Q: What is the target?

A: It is a transcriptional repressor from Methanomassiliicoccales, possibly just one domain of it. The binder is an antibody Fv.

Q: The target's sequence is: MNGKATRWTKQLKVIVDTIYESTNPMTADEVYHHAKEKLPNISLGTVYRNLNKLLAEGLISETNNNGVSLFFRHPFPNSTFECSRCHRLTSIPLDLNVLEMSRKIGMKIEKYSLHVVGTCKECESKCT

The starting antibody is: VH: QVQLVQSGAELKKPGSSVKVSCKASGYTFTGYFMNWVKQAPGQGLEWIGRINPGNGNTHYNQDFKDKATLTVDKSTNTAYMELSSLRSEDTAVYYCARLDVFYLSDWGQGTLVTVSS VL: DIQMTQSPSTLSASVGDRVTITCKASENIEDFLSWYQQKPGKAPKLLIYGADKLKTGVPSRFSGSGSGTDFTLTISSLQPDDFATYYCGQNVDVPLTFGQGTKVEVK

Modelled complex:
């Protein structure tokens, strides 16, 4: 069905650019902090309203991790790294050949996901 | 490199339908709206609508909402536009174009649809 | 709907001329304005986005300016490759709309 489109604004552009330039899923607070560098008068409430507009358009995605919403570029990454200490999520640049895998196992693969857990660079540097 | 490759020219009778394809490569298909634009012979550009391949959401120009139907096939990275109840004024070149948030950054080569009695 | 009005509709110019094309929006579109070039038998090609930002690979003789409702595309020194039709387009709201085009032709 034909949905209602979001009219673009400078605030919305800054927020979408912040999320798209990040290699990692971000909390609303992290988005706000980065957006404030370019838009000093932006409020956290404005950030939430614009995040909801971007979600409705399907331009970003949301997931919940340890009770905190994380926002990232749509579509959801198939492969993620989770830090076991800080619980941040990082997209893994993994290029799986689904067609080759389907051939090897003799079954059609419709989707895959990979979730890897370890210690991120930031948390490693805080140890010793 | 972004590439949009459209299906070939179509010659159609009035009252029939046509389905134009646009195969995308070189980028994450589900991350960008795919747009369709009409250009009648000797005329300017007219936006038909767009589809988000990630969730299937569509936006139509009101002038085309009863004429065009936009779909995608995520498994083949292909967008489709179907034109129904073809009339002579539907004769045009039809372009697919990728929306990079604010601008139509990449265009297909165009598909000529000719409707003749 | 946001109407986009280009002027002139046709422009005769010689190689080396400074060419200016204008585009007026029926309402404030901030800087969500793009310029496209189209040669006969070819698809449109994005030149400028965000009113004044050159797409990668576009020659620096092209420039854009304006904000709000009044926008300008300038070719500082027209080259033979620049004889084409130019369209402005707004991307702030649906339906996306284009100017009627400006044909730049040899004098």

Where does it sit?

A: It covers the target's N-terminal loop from Met1 to Thr9, the helix that follows, a patch around Glu57 and Leu59, and the stretch from Arg73 to Pro75. All structures and binding outcomes here are computed, not measured. Antibody residues are marked heavy or light and numbered sequentially along each chain; unmarked residues are the target's. Each mutant is compared with its parent, the best design so far.

Q: Heavy Gly54 in CDR-H2 has no steady contact, and light Asp93 in CDR-L3 forms a salt bridge with Arg7. Do heavy G54D and light D93T reduce binding?

A: No, predicted binding holds, and the parent stays. Heavy Asp54 hydrogen-bonds to His74, while light Thr93 rests against Arg7 without the salt bridge. Gain and loss may cancel, or neither may matter much.

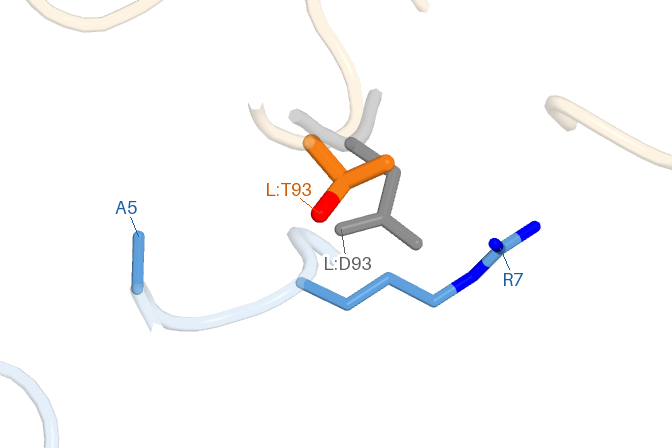
Light D93T near Ala5 and Arg7, with the old side chain gray, the new one orange and target residues blue. Each close-up shows one of several predicted models, with close polar atoms joined by dashes; the text counts only contacts that most of the models share.

Q: Heavy Phe102 in CDR-H3 lies against Trp8 and Lys13, and light Phe32 in CDR-L1 touches both, plus Thr9. Would you expect heavy F102Y with light F32L to loosen the hold?

A: No, the modelled hold is about the same, so neither is kept. Heavy Tyr102 trades Trp8 for a hydrogen bond to Asp17. Light Leu32 loses Thr9, light Val92 stops packing against Trp8, and light Asp31 pairs with Lys13. New polar contacts may offset the thinner packing.

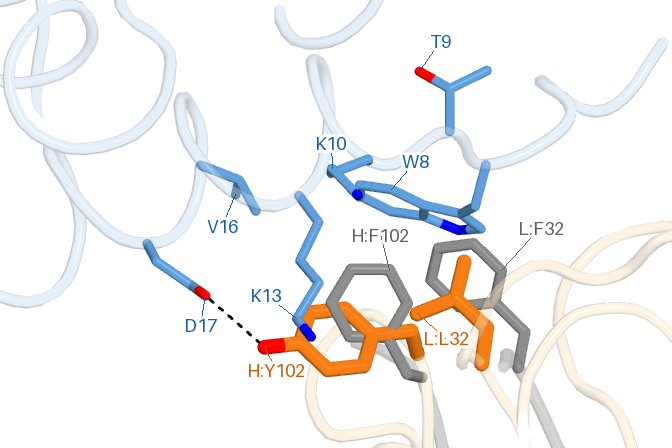
Heavy F102Y and light F32L among Trp8, Thr9, Lys13 and Asp17.

Q: Heavy Thr58 hydrogen-bonds to the backbones of Met1 and Gly3, and the backbone of light Asn28 bonds to Arg7. Heavy T58V with light N28I: good idea or bad idea?

A: Neither, really. Computed binding holds steady and the parent remains. Heavy Val58 has no hydroxyl and loses the Met1 bond, but the bonds to Gly3 and Arg7 survive. Both use the antibody's main chain, which probably explains the tolerance.

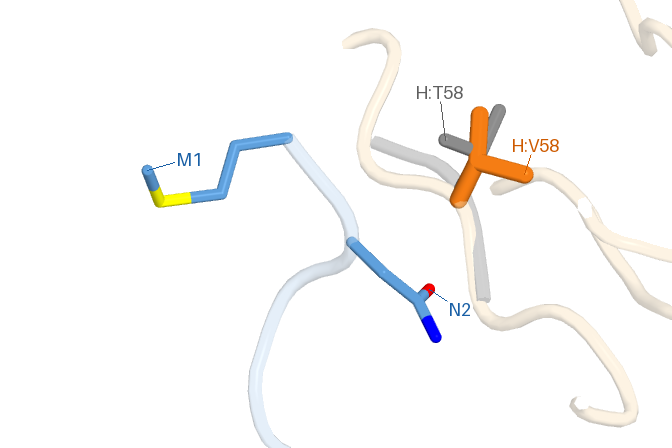
Heavy T58V beside Met1 and Asn2.

Q: Heavy Gly31 in CDR-H1 only grazes Arg73 and His74, and light Asn91 in CDR-L3 grazes Trp8. Do heavy G31W and light N91D reduce binding?

A: Yes, they are predicted to reduce it, and both are dropped. Heavy Trp31 packs against Arg73 and bonds to the His74 backbone, while light Asp91 still hardly reaches Trp8. Elsewhere, heavy Thr28 loses Pro75, heavy His59 loses Gly3, and heavy Tyr60 loses its bond to Asn2. The bulky ring may shift the heavy chain, though the new charge could also be responsible.

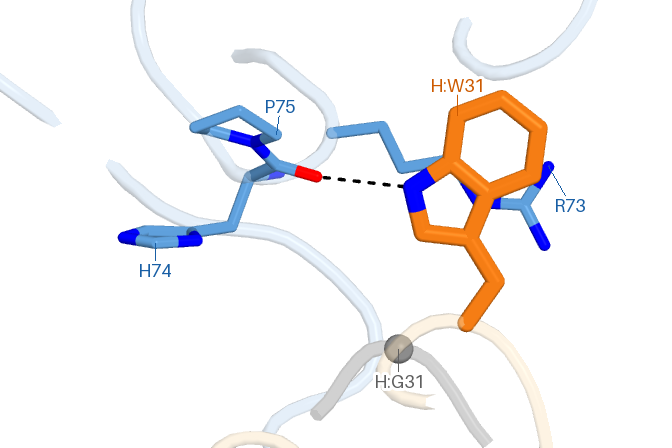
Heavy G31W beside Arg73, His74 and Pro75.

Q: Heavy Arg50 in CDR-H2 just brushes Ala5 and Glu57, and heavy Phe102 contacts Trp8 and Lys13. Would you expect heavy R50F with heavy F102I to loosen the hold?

A: Yes, the predicted hold loosens sharply, so the parent stays. The mutant has no reliable placement on the target, leaving no contacts to interpret. Removing a positive charge near Glu57 is a plausible cause, but it is not tested alone.

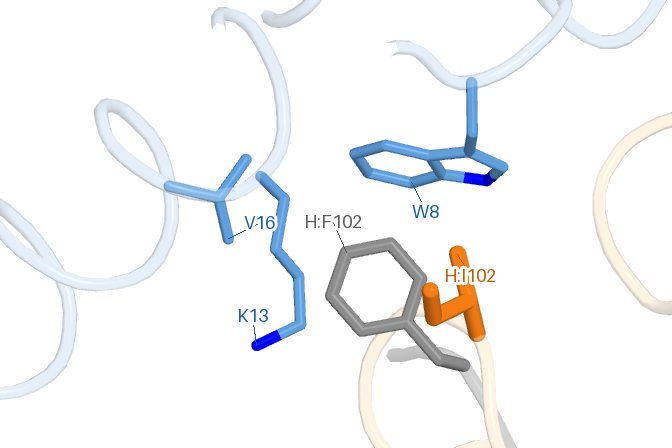
Heavy F102I with Trp8, Lys13 and Val16.

Q: Heavy Asn55 in CDR-H2 makes only glancing contact with Glu57 and Gly58. Is heavy N55I a good idea or a bad one?

A: A good one: predicted affinity rises, and this mutant becomes the parent. Heavy Ile55 settles against Gly58. Glycine leaves its backbone exposed, and a branched nonpolar side chain likely covers that surface better than an amide with no steady partner.

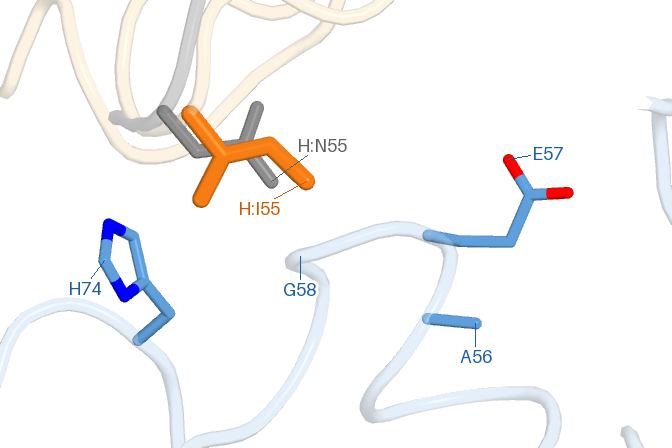
Heavy N55I near Ala56, Glu57, Gly58 and His74.

Q: Heavy Tyr32 in CDR-H1 packs against Arg73 and hydrogen-bonds to it, while light Phe32 touches Trp8, Thr9 and Lys13. Do heavy Y32F and light F32Y reduce binding?

A: Yes, by a large margin in the prediction, so neither is kept. Heavy Phe32 scarcely reaches Arg73. Light Tyr32 keeps Lys13 and bonds to the Thr9 backbone but leaves Trp8. Light Glu30 loses its bond to Lys10, although heavy Thr30 gains one to His74. Disturbing both sides of the site together may be the cost.

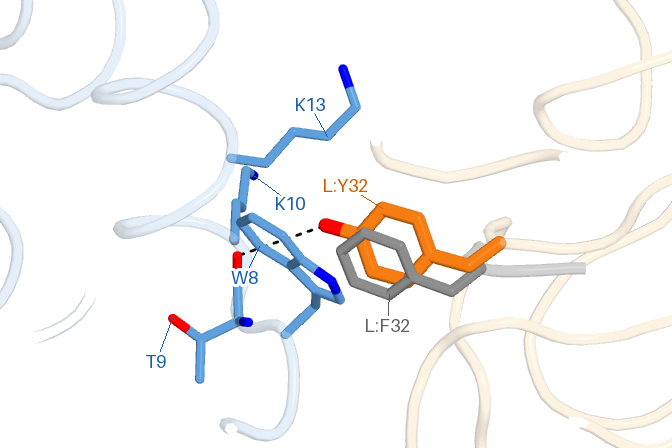
Light F32Y among Trp8, Thr9, Lys10 and Lys13.

Q: Heavy Phe33 in CDR-H1 rests on Leu59. Would you expect heavy F33L to loosen the hold?

A: Yes, it loosens in the model, and the phenylalanine stays. Heavy Leu33 still touches Leu59, so a lost partner does not explain the drop. Presumably the broad, flat ring fills this nonpolar spot more fully.

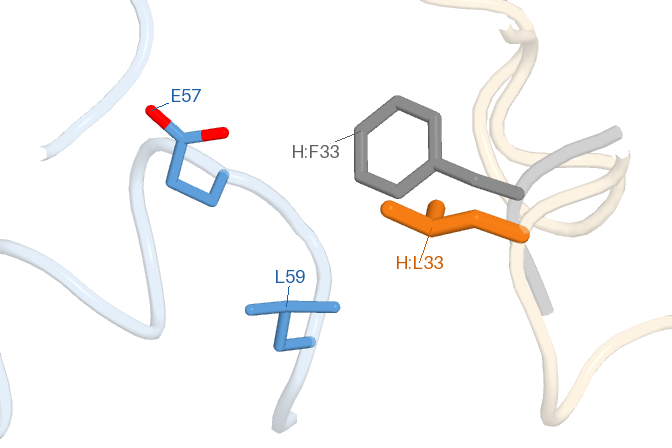
Heavy F33L beside Glu57 and Leu59.

Q: In the current parent, heavy Phe102 contacts Trp8, Lys13 and Val16. Heavy F102S: good idea or bad idea?

A: Neither. Expected binding holds steady, and the parent is unchanged. Heavy Ser102 keeps only Trp8, but neighboring heavy Val101 picks up Lys13. The ring seems dispensable, perhaps because the loop can cover for it.

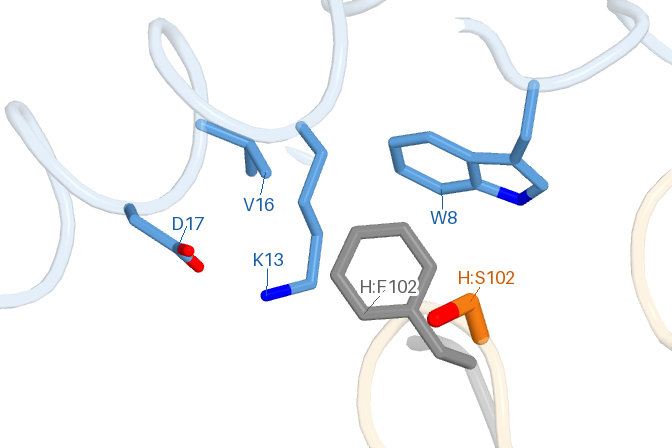
Heavy F102S with Trp8, Lys13, Val16 and Asp17.

Q: In CDR-H2, heavy Asn52 hydrogen-bonds to the Glu57 backbone, and heavy His59 lies against Gly3 and Ala5. Do heavy N52D and heavy H59Y reduce binding?

A: Yes, predicted binding falls steeply, with no trustworthy pose, and both are discarded. Aspartate cannot donate a hydrogen bond as asparagine does, and it brings negative charge near Glu57. Tyrosine might also crowd the target's N-terminal loop. Either could account for the loss.

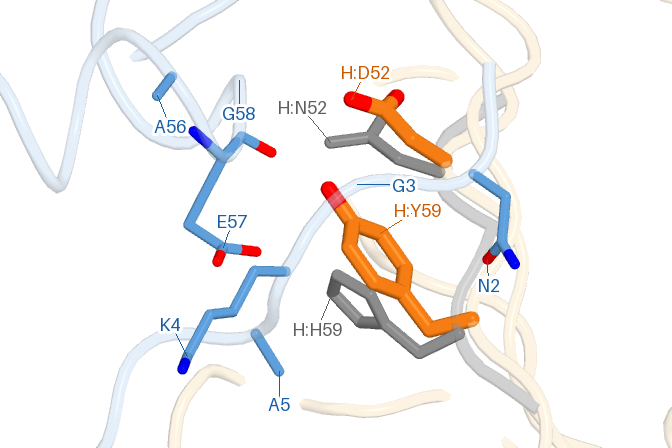
Heavy H59Y and heavy N52D, laid onto the parent's pose, near Gly3, Ala5, Glu57 and Gly58.

Q: Light Glu30 in CDR-L1 bonds to the Lys10 backbone, and light Asp93 has its salt bridge with Arg7. Would you expect light E30W with light D93E to loosen the hold?

A: Yes, the computed hold is far weaker, so the parent stands. No dependable pose emerges. Light position 93 accepted threonine earlier, which casts suspicion on the bulky tryptophan replacing a hydrogen-bond acceptor. Still, a longer glutamate could fit poorly too.

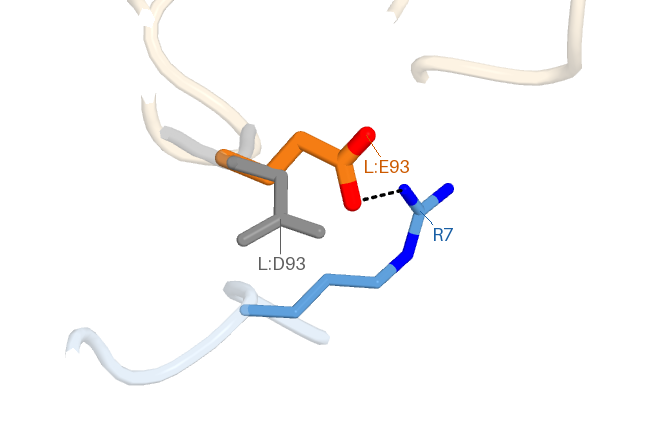
Light D93E beside Arg7.

Q: Heavy Asn57 in CDR-H2 skims Met1, Ala56 and Glu57, and heavy Phe102 meets Trp8, Lys13 and Val16. Heavy N57K with heavy F102V: good idea or bad idea?

A: Good idea: modelled affinity rises, and both join heavy N55I in the new parent. Heavy Lys57 lies along Gly3, bonds to the Ala56 backbone and forms a salt bridge with Glu57. Heavy Val102 keeps Trp8 and Lys13, and heavy Val101 also reaches Lys13. A long, positive side chain suits this acidic patch and is a plausible source of the gain, but the two substitutions are not separated.

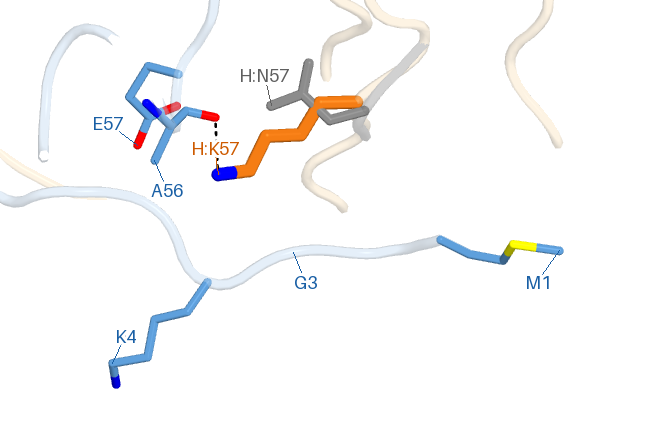
Heavy N57K among Met1, Gly3, Ala56 and Glu57.

Q: Heavy Tyr32 hydrogen-bonds to Arg73, and light Glu27 in CDR-L1 forms a salt bridge with Arg7. Do heavy Y32F and light E27Y reduce binding?

A: No, binding is predicted to hold, and the parent stays. Heavy Phe32 packs against Arg73, while light Tyr27 packs against Arg7 and hydrogen-bonds to it. Light Asn28 loses its Arg7 bond, and light Val92 its packing with Trp8. Aromatic rings pair well with arginine, which may compensate. Heavy Y32F is evidently tolerable in this setting.

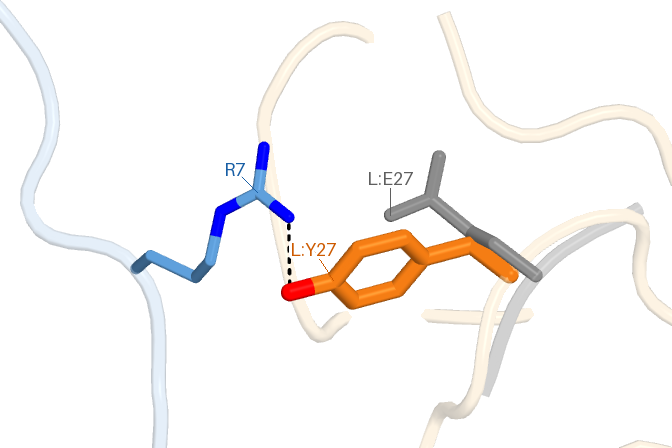
Light E27Y beside Arg7.

Q: Heavy Gly54 now brushes His74, and light Phe32 contacts Trp8, Thr9 and Lys13. Would you expect heavy G54F with light F32Y to loosen the hold?

A: No, the predicted hold is much the same, and neither is adopted. Heavy Phe54 meets His74 and heavy Thr30 bonds to it, while heavy Thr28 leaves Pro75. Light Tyr32 keeps only Lys13. So both substitutions from the earlier heavy Y32F and light F32Y mutant can be tolerated, and its steep drop may reflect their combination or the older parent.

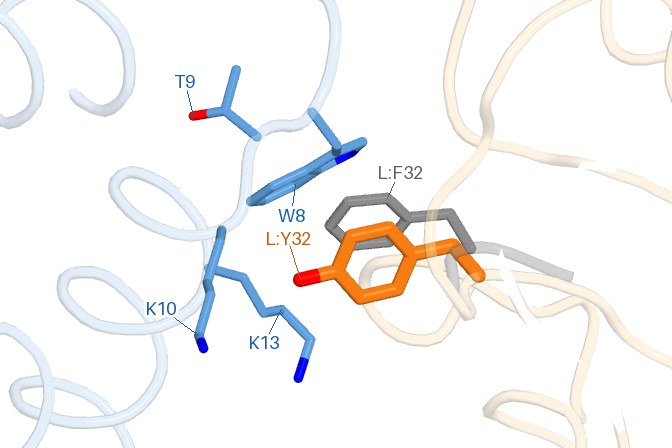
Light F32Y with Trp8, Thr9, Lys10 and Lys13.

Q: Light Asp31 has no steady contact, while light Phe32 next door touches Trp8, Thr9 and Lys13. Light D31W with light F32W: good idea or bad idea?

A: Bad idea; computed binding drops heavily, and the parent remains. Light Trp31 reaches Lys10, but light Trp32 keeps only Lys13, and light Val92 loses its packing with Trp8. Light Tyr32 gave up Trp8 and Thr9 in the last mutant without such a penalty, so contacts alone do not explain this. Adjacent tryptophans may be too bulky, or the negative charge near the target's lysines may be missed.

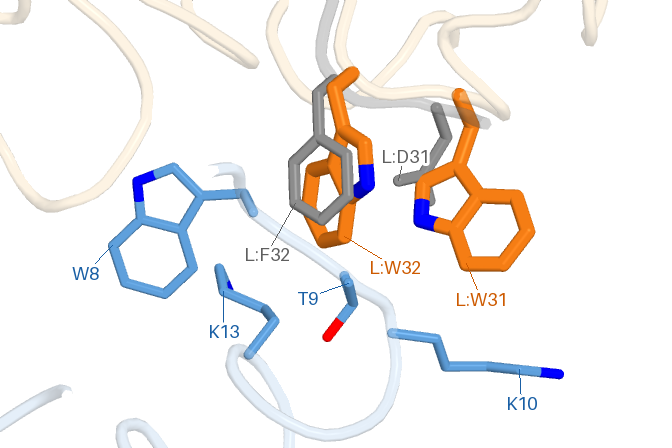
Light F32W and light D31W among Trp8, Thr9, Lys10 and Lys13.

Q: Heavy His59 rests against Ala5, and light Glu30 touches Thr9 and bonds to the Lys10 backbone. Do heavy H59N and light E30Q reduce binding?

A: No, modelled binding holds, so the parent is retained. Heavy Asn59 exchanges Ala5 for a hydrogen bond to the Gly3 backbone. Light Gln30 loses Thr9 but keeps the Lys10 bond, suggesting that a neutral acceptor can serve there.

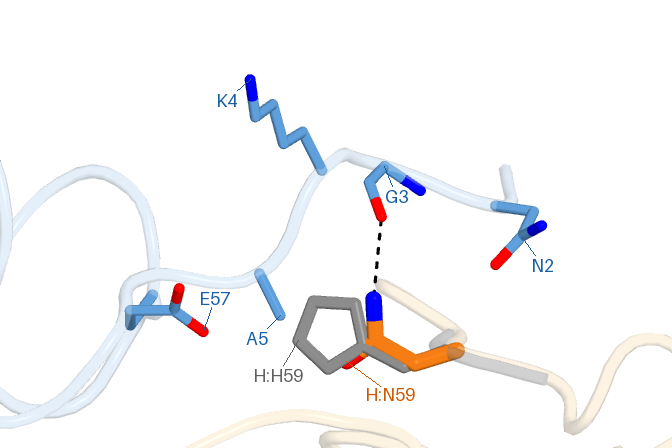
Heavy H59N near Asn2, Gly3, Lys4 and Ala5.

Q: Heavy Thr30 in CDR-H1 lightly touches His74 and Pro75. Would you expect heavy T30L to loosen the hold?

A: No, the predicted hold is essentially unchanged, and the substitution is not kept. Heavy Leu30 packs against Pro75, but this contact at the rim probably buries too little to matter.

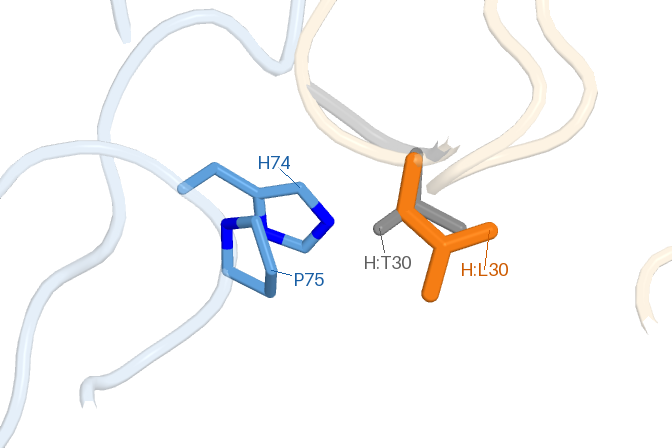
Heavy T30L beside His74 and Pro75.

Q: Which design is best overall?

A: The one carrying heavy N55I, N57K and F102V, with the light chain untouched. It is predicted to bind better than the starting antibody, with a confidently modelled interface.

Its sequence is: VH: QVQLVQSGAELKKPGSSVKVSCKASGYTFTGYFMNWVKQAPGQGLEWIGRINPGIGKTHYNQDFKDKATLTVDKSTNTAYMELSSLRSEDTAVYYCARLDVVYLSDWGQGTLVTVSS VL: DIQMTQSPSTLSASVGDRVTITCKASENIEDFLSWYQQKPGKAPKLLIYGADKLKTGVPSRFSGSGSGTDFTLTISSLQPDDFATYYCGQNVDVPLTFGQGTKVEVK

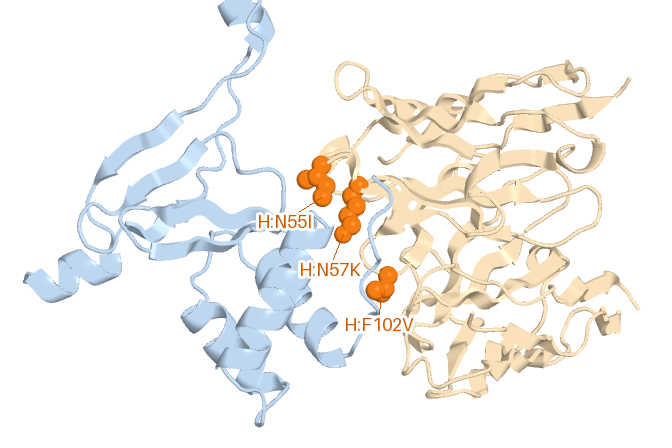
The final complex, with the target pale blue, the antibody pale orange and the side chains that differ from the start as orange spheres.

Q: What does this target want from a binder?

A: Around Glu57, the predictions favor nonpolar cover of Gly58 by heavy Ile55 and the ring of heavy Phe33 on Leu59. They also favor heavy Lys57 reaching Glu57, though only as tested alongside heavy Val102.

Heavy 58 to 60 hold the target's N-terminus, partly through main-chain bonds, and a ring at heavy 32 meets Arg73. Trp8 and Lys13 are covered by nonpolar side chains at heavy 101 and 102 and light 32, and heavy 102 can be small. Light Val92 bonds to the Trp8 backbone, and an acceptor at light 30 meets the Lys10 backbone. Arg7 pairs with acids at light 27 and 93, although each can be replaced in the combinations tried.

The predictions disfavor shrinking heavy Phe33 to leucine. On the weaker evidence of paired substitutions, they also argue against removing heavy Arg50, making heavy Asn52 acidic, enlarging heavy His59, or putting tryptophan at heavy 31 or light 30 to 32.